# Editing a minibinder against a YhcH/YjgK/YiaL family protein

The target is a bacterial protein of the YhcH/YjgK/YiaL family. Its site combines a pocket of histidines and charged residues with neighbouring strands and lysine-bearing loops.

Target sequence: MIIGSLKDTQRIALFHPLFETLFDFLTNNDLADIQLGKTELLENKLYIICSVLEKGASREQLLEGHRKYIDVHILLEGKETIGWTPLSKALCKQKDYDEAKDYLLYADTPSVFIDVNPGEFVIVYPEDLHAPGIGDGKIRKLVAKVLLDS

Starting minibinder, 74 residues long: SKLAELLGGDVLFEPGEPLTFYVRADGKLHEIEIKEPVENSEEVIEKLEEKLKEKGVDNPESVYVPSNSPVYLV

Here is the predicted structure of the unmutated complex.
């Protein structure tokens, strides 16, 4: 798991071939103008989902995990808390891995809660379970999906 | 409806994709899938309500969609 800022991406961008493409897109576009819903940056390899949560979830938010895609959670407006737990520690499975949908679900209490401010991001890999969208108010965010084996 | 309130009003989604929702009720997590064609947010909410009724789920407490879902709450 990596926690970072859009102001300081140079080192982090070296960790995956498509991270430079993602961070260049985010730097070269006005984030206020990003359209709600899915935008493909590279077909089947890199896309973003822009969403607005009118009210964040409680800290009992489900932990999700993915095997095919890396998640990059980027906060645009408001404040988001993201829960984290390593997959190897999780015990309370709610849904087995779904190959077609690329997710699994756990109901464990997160080991760590991370407060994310606008312009900050969290990168999660298959070994990282995360509980996104926790908060008390509106949250406008991106989730970038990056094909792990690309 | 109570479900519309839990969803925050409108639902955006990718056309032609099955839509999956996780509904918490009575200490259980219910997986609800809409495979039927839907044209708009109102149809999604109606279908979700129908499927919850079919499962005997009367008291939805919260609705969850995974971050990579073709469904976006707005």

All structures and outcomes here are computed predictions, untested by experiment. Each mutant is made from, and compared with, the best design so far, called the incumbent.

## E31V

Binder Glu31, on strand 3, forms a salt bridge with target Lys95. With valine here, predicted affinity is lower. Val31 finds no lasting contact, binder Tyr22 loses some packing, and binder Glu33 loses its bridge to target Lys101. An acid probably suits this lysine-bearing loop better than a short hydrophobic group.

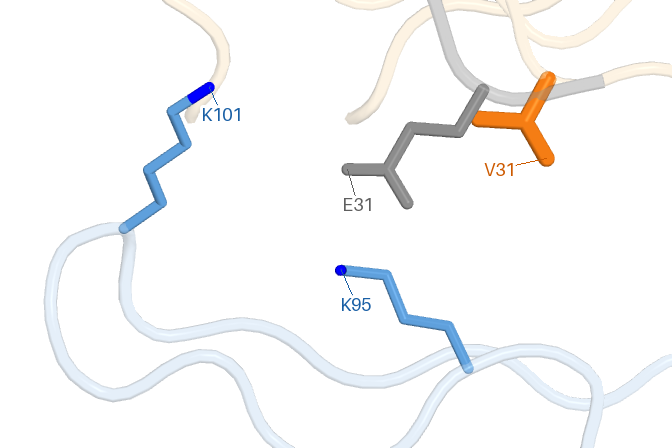
E31V with target Lys95 and Lys101; the old side chain is gray, the new one orange and target residues blue. In every panel, a dashed line is a polar contact in that particular model; the text counts only contacts that most of the models share.

## Y72N

On strand 5, binder Tyr72 rests against target Gly37 and Ile49. The mutant is predicted to bind more weakly. Asn72 meets target Ser51 instead, apparently too small and polar to cover the surface under the ring.

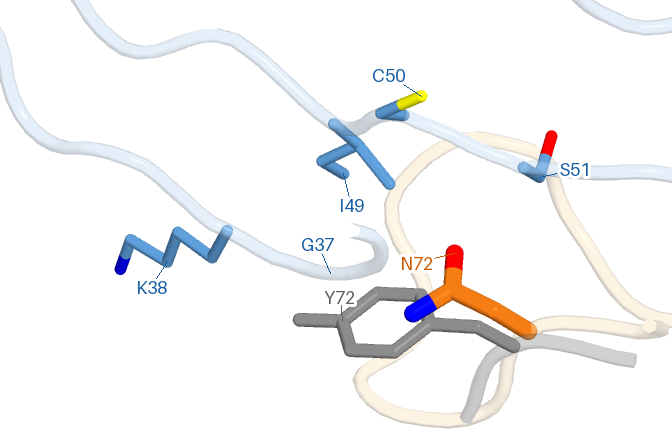
Y72N with target Gly37, Ile49 and Ser51.

## E14K + E31Q

Binder Glu14, in a loop, grazes target Lys38, while binder Glu31 pairs with target Lys95. Replacing both brings a large predicted loss. The binder cannot be placed reliably, so its contacts are unknown. Removing acids and adding positive charge near lysines may be responsible, though the edits cannot be separated.

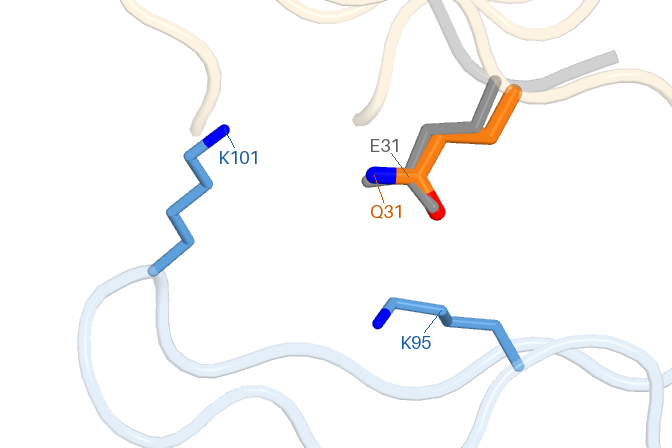
E31Q with target Lys95 and Lys101.

## E14D + E33R

This mutant shortens binder Glu14, near target Lys38, and reverses the charge of binder Glu33, the strand 3 partner of target Lys101. It is predicted to bind worse. Asp14 still brushes Lys38, but Arg33 lacks the bridge and sits near target Lys95. Binder Thr20 also loses its hydrogen bond to Lys101. Charge reversal is a plausible cause, although it is not tested alone.

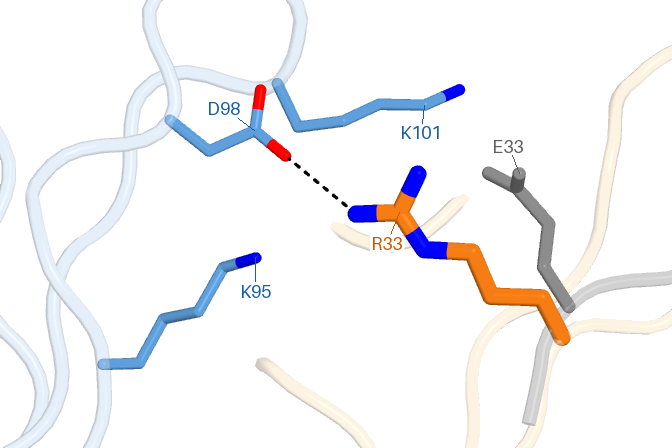
E33R with target Lys95, Asp98 and Lys101.

## Y22A + L73Y

Binder Tyr22, on strand 2, lies against target Lys95, Tyr103 and Leu105 and hydrogen-bonds to Tyr103. Binder Leu73, on strand 5, skims target Ser51, Val52 and Leu53. Predicted affinity is much lower for the pair. Ala22 only just reaches Leu105, and Tyr73 only just reaches Val52, suggesting that a well-packed ring is traded for one that adds little.

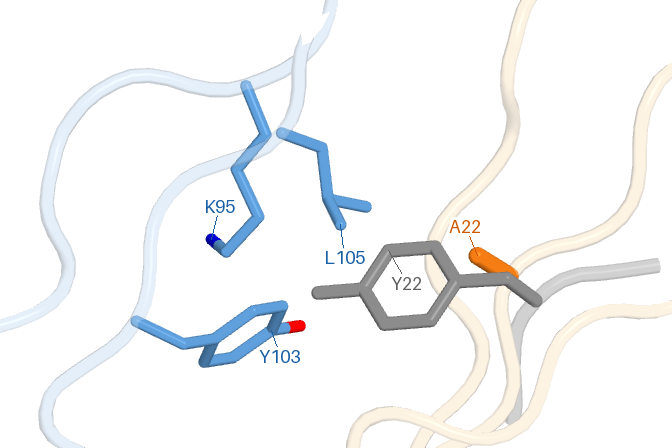
Y22A with target Lys95, Tyr103 and Leu105.

## Y22Q

Here binder Tyr22 changes alone, amid target Lys95, Tyr103 and Leu105. The result is a predicted loss. Gln22 keeps a hydrogen bond to Tyr103 but not the packing, which implies that the ring's broad surface matters beyond that bond.

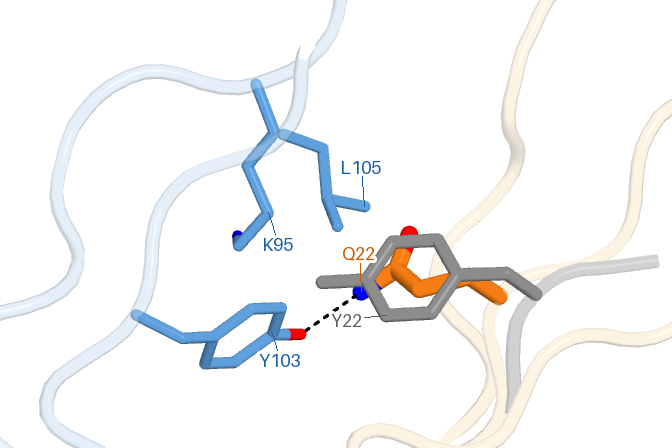
Y22Q with target Lys95, Tyr103 and Leu105.

## Y72H

Histidine replaces binder Tyr72 over target Gly37 and Ile49. This mutant is inferior by the score. His72 retains Ile49 but gives up Gly37. As with asparagine, a smaller, more polar side chain seems to cover the patch incompletely.

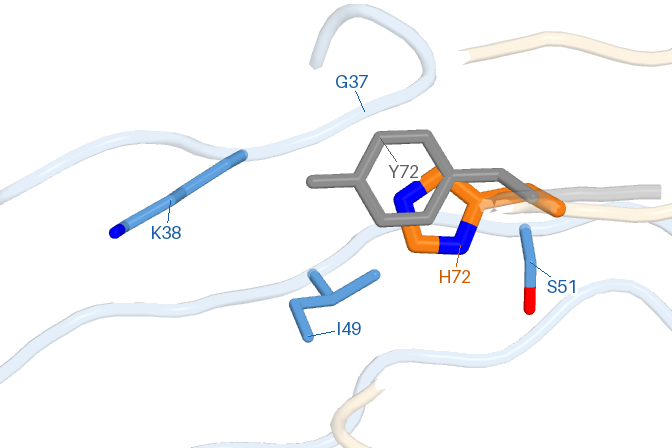
Y72H with target Gly37, Lys38 and Ile49.

## N68Y + Y72F

Binder loop residue Asn68 touches target His66 and Lys145 and hydrogen-bonds to the backbone of target Lys101 and Asp102. Binder Tyr72 covers target Gly37 and Ile49. The double mutant is predicted to bind far worse, and no dependable arrangement emerges. Tyrosine may not fit where asparagine meets the backbone, but the missing hydroxyl at position 72 could also contribute.

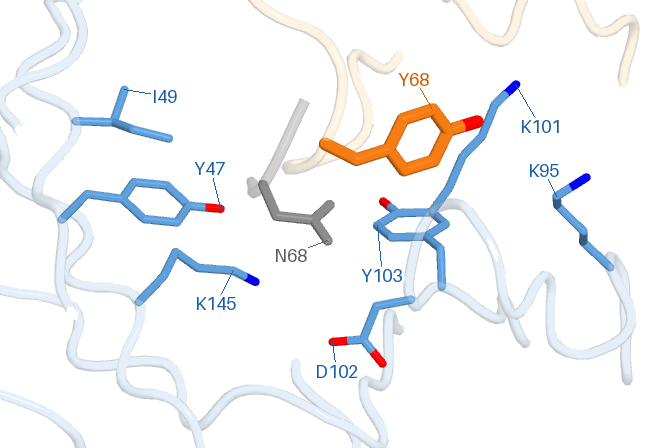
N68Y with target Lys101, Asp102 and Lys145.

## L73V

Binder Leu73, in light contact with target Ser51, Val52 and Leu53, becomes valine. Predicted affinity is higher, and this mutant replaces the starting design as the incumbent. Val73 merely grazes Val52, so the contacts do not explain the gain. Valine's preference for strands may help.

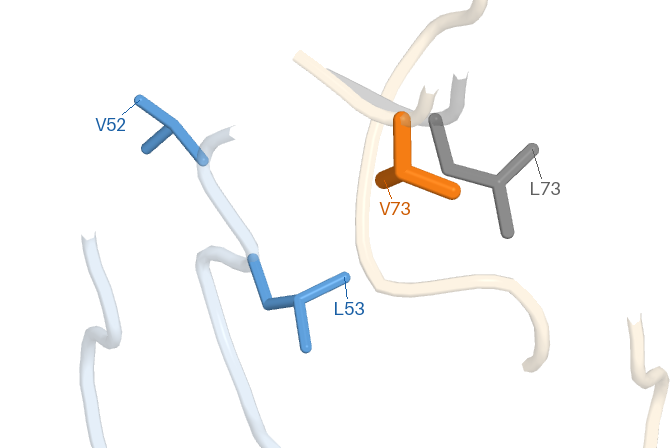
L73V with target Val52 and Leu53.

## S69F

Binder Ser69, in the loop after strand 4, has no persistent target contact. Phenylalanine causes a large predicted loss. The ring packs against target Lys101 and Tyr103, but binder Ser67 loses its hydrogen bond to target Asp71. The added bulk may unseat the loop from the pocket.

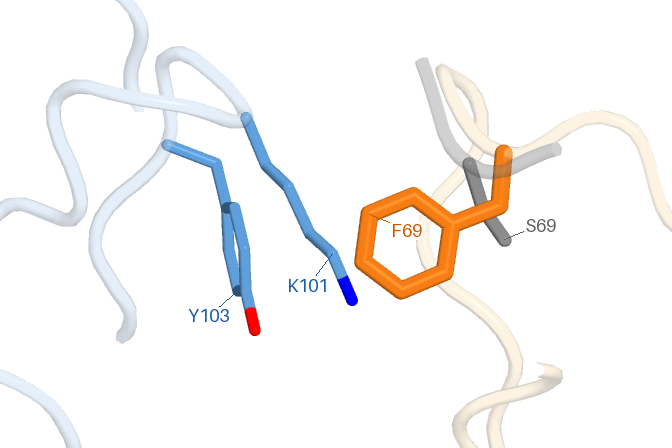
S69F with target Lys101 and Tyr103.

## Y64D

Binder Tyr64, on strand 4, nestles against target Gln61, Leu62 and Leu105 and hydrogen-bonds to target Glu64. With aspartate, the design is predicted to bind much more weakly. Its placement is uncertain, but losing the ring and bringing an acid toward that glutamate could both be costly.

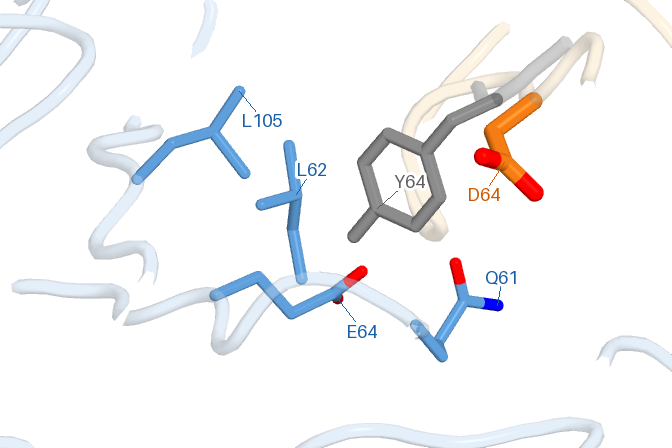
Y64D with target Gln61, Leu62, Glu64 and Leu105.

## L12Y + S69W

Binder Leu12, on strand 1, lightly touches target Leu36, while binder Ser69 has no regular partner. Enlarging both gives a design far inferior by the score. Tyr12 holds no contact, and Trp69 only skims target Ile49 and Lys101. This fits a poor tolerance for bulk at position 69, though L12Y may share the blame.

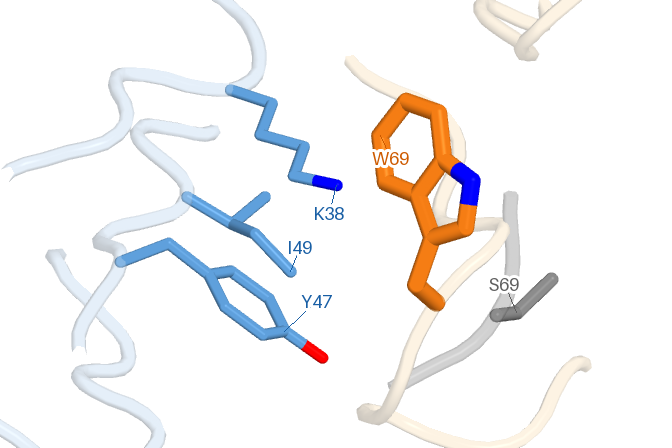
S69W with target Lys38, Tyr47 and Ile49.

## R24K + S67D

Binder Arg24, on strand 2, brushes target Glu60 and Leu62. Binder loop residue Ser67 hydrogen-bonds to target Glu64 and Asp71. The mutant is predicted to bind more tightly, so both edits join L73V in the incumbent.

Lys24 forms a salt bridge with Glu60. Asp67 keeps a backbone hydrogen bond to Glu64, hydrogen-bonds to target His66, His73 and His130, and pairs with target Lys145. These partners probably offset the nearby negative charges of Glu64 and Asp71. Elsewhere, binder Tyr64 loses contact with target Leu105, and binder Val74 loses a backbone bond to target Val52. Neither edit can be credited alone.

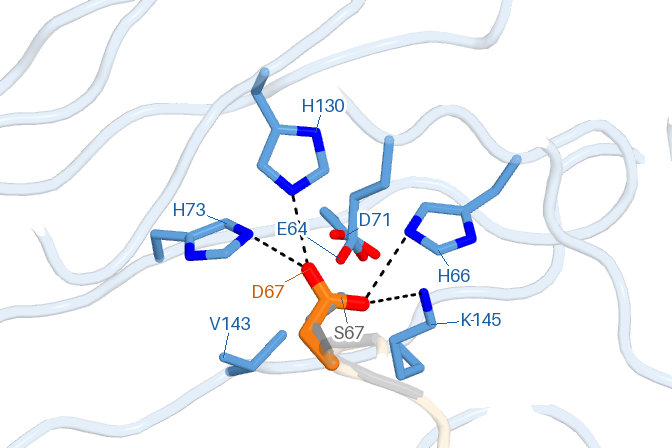
S67D with target Glu64, His66, Asp71, His73, His130 and Lys145.

## V65N + Y72I

Binder loop residue Val65 grazes target Glu64, and binder Tyr72 now covers target Gly37, Lys38 and Ile49. Predicted affinity is far lower after these edits. Asn65 has no stable partner, Ile72 meets target Ser51, and the binder shifts, breaking the links from its Thr20 and Glu33 to target Lys101. Losing the ring probably contributes, as may a change in loop shape.

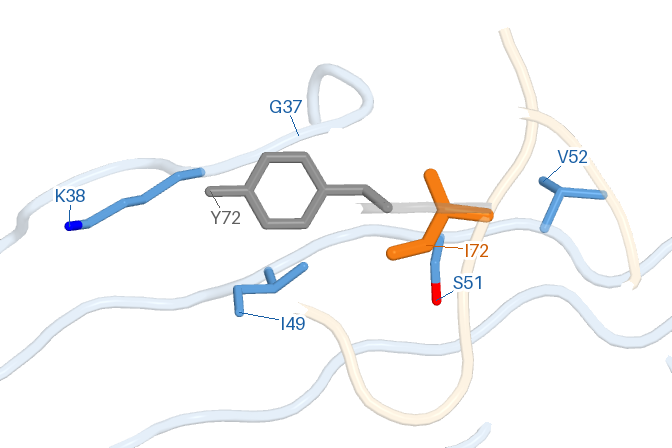
Y72I with target Gly37, Lys38, Ile49 and Ser51.

## G8V + Y64N

Binder Gly8, in a loop, shares a backbone hydrogen bond with target Glu54. Binder Tyr64 contacts target Gln61, Leu62 and Glu64. A large predicted loss follows. Val8 loses the backbone bond, and Asn64 touches target Leu105 in place of the tyrosine's partners. As with aspartate, a short side chain at 64 seems a poor substitute, and valine may also restrict a turn that glycine allows.

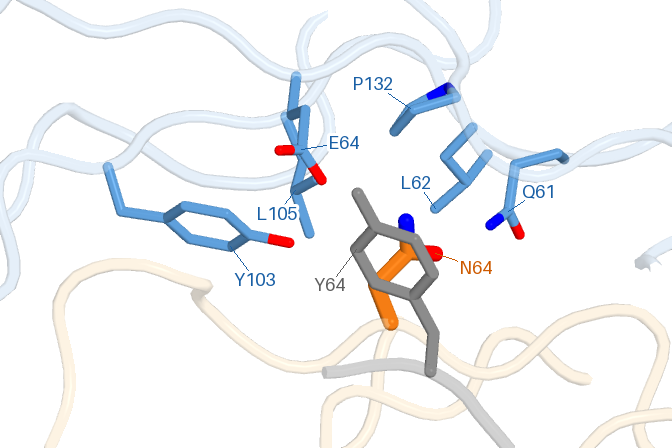
Y64N with target Gln61, Leu62, Glu64 and Leu105.

## L7F

Binder Leu7, on helix 1, makes glancing contact with target Leu53. Phenylalanine leaves predicted affinity about the same, and the incumbent stays. Phe7 does not engage the target. Binder strand 5 gains contacts with target Leu36 and Val52 while others disappear, including binder Gly8's backbone bond, so the changes may cancel.

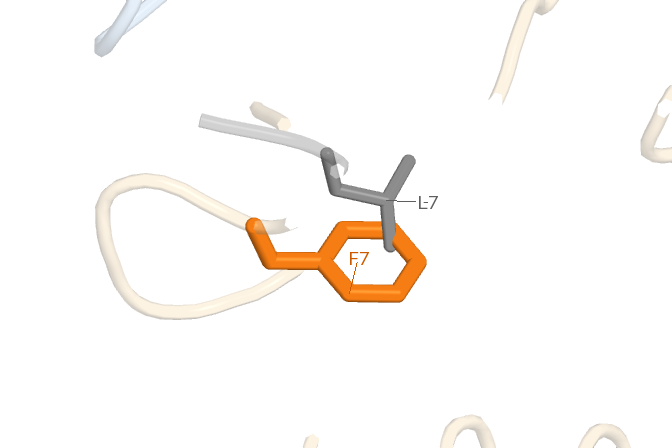
L7F, with the old binder overlaid on the new pose and no target residue near enough to draw.

## G8K + P66N

Binder Gly8 bonds to the backbone of target Glu54, and binder loop residue Pro66 leans on target Tyr103. The mutant is predicted to bind far worse. No trustworthy complex is available to inspect. Glycine permits unusual backbone angles and proline restricts them, so either replacement could distort a contact loop.

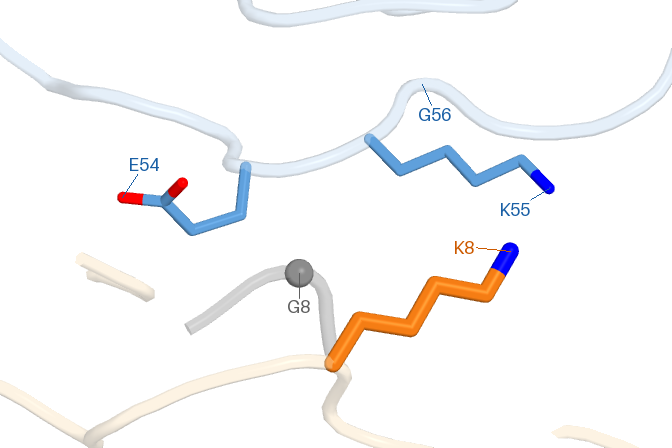
G8K with target Glu54, Lys55 and Gly56.

## L73V + R24K + S67D

The best design overall carries these three edits. It is predicted to bind far better than the starting design, and its interface is modelled with confidence.

Final sequence: SKLAELLGGDVLFEPGEPLTFYVKADGKLHEIEIKEPVENSEEVIEKLEEKLKEKGVDNPESVYVPDNSPVYVV

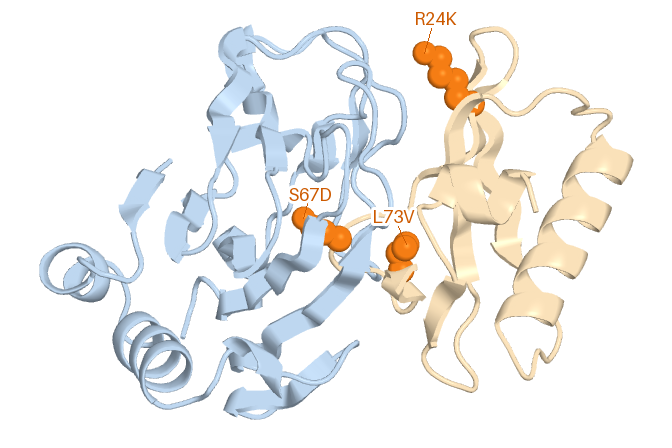
The final complex, with the target pale blue, the binder pale orange and the side chains changed by R24K, S67D and L73V as orange spheres.

## What this target wants from a binder

The predictions favor a compact polar loop at the histidine pocket. Binder Asp67 reaches the histidines and target Lys145, with binder Pro66 and Asn68 making contacts on either side. Evidence for each comes only from paired edits. Position 69 is best left small, even when a ring there adds contacts.

Around this loop, they favor tyrosines at binder positions 22, 64 and 72, covering target Tyr103 and Leu105, Gln61 and Leu62, and Gly37 and Ile49, respectively. A smaller polar residue at any one lowers predicted affinity. Valine is preferred to leucine at binder position 73, where the final model shows backbone pairing with target Val52.

At the rim, the favored charges are complementary: binder Glu31, Glu33 and Lys24 face target Lys95, Lys101 and Glu60, respectively. The predictions argue against removing those acids or placing positive charge beside the target's lysines and, more tentatively, against replacing binder Gly8.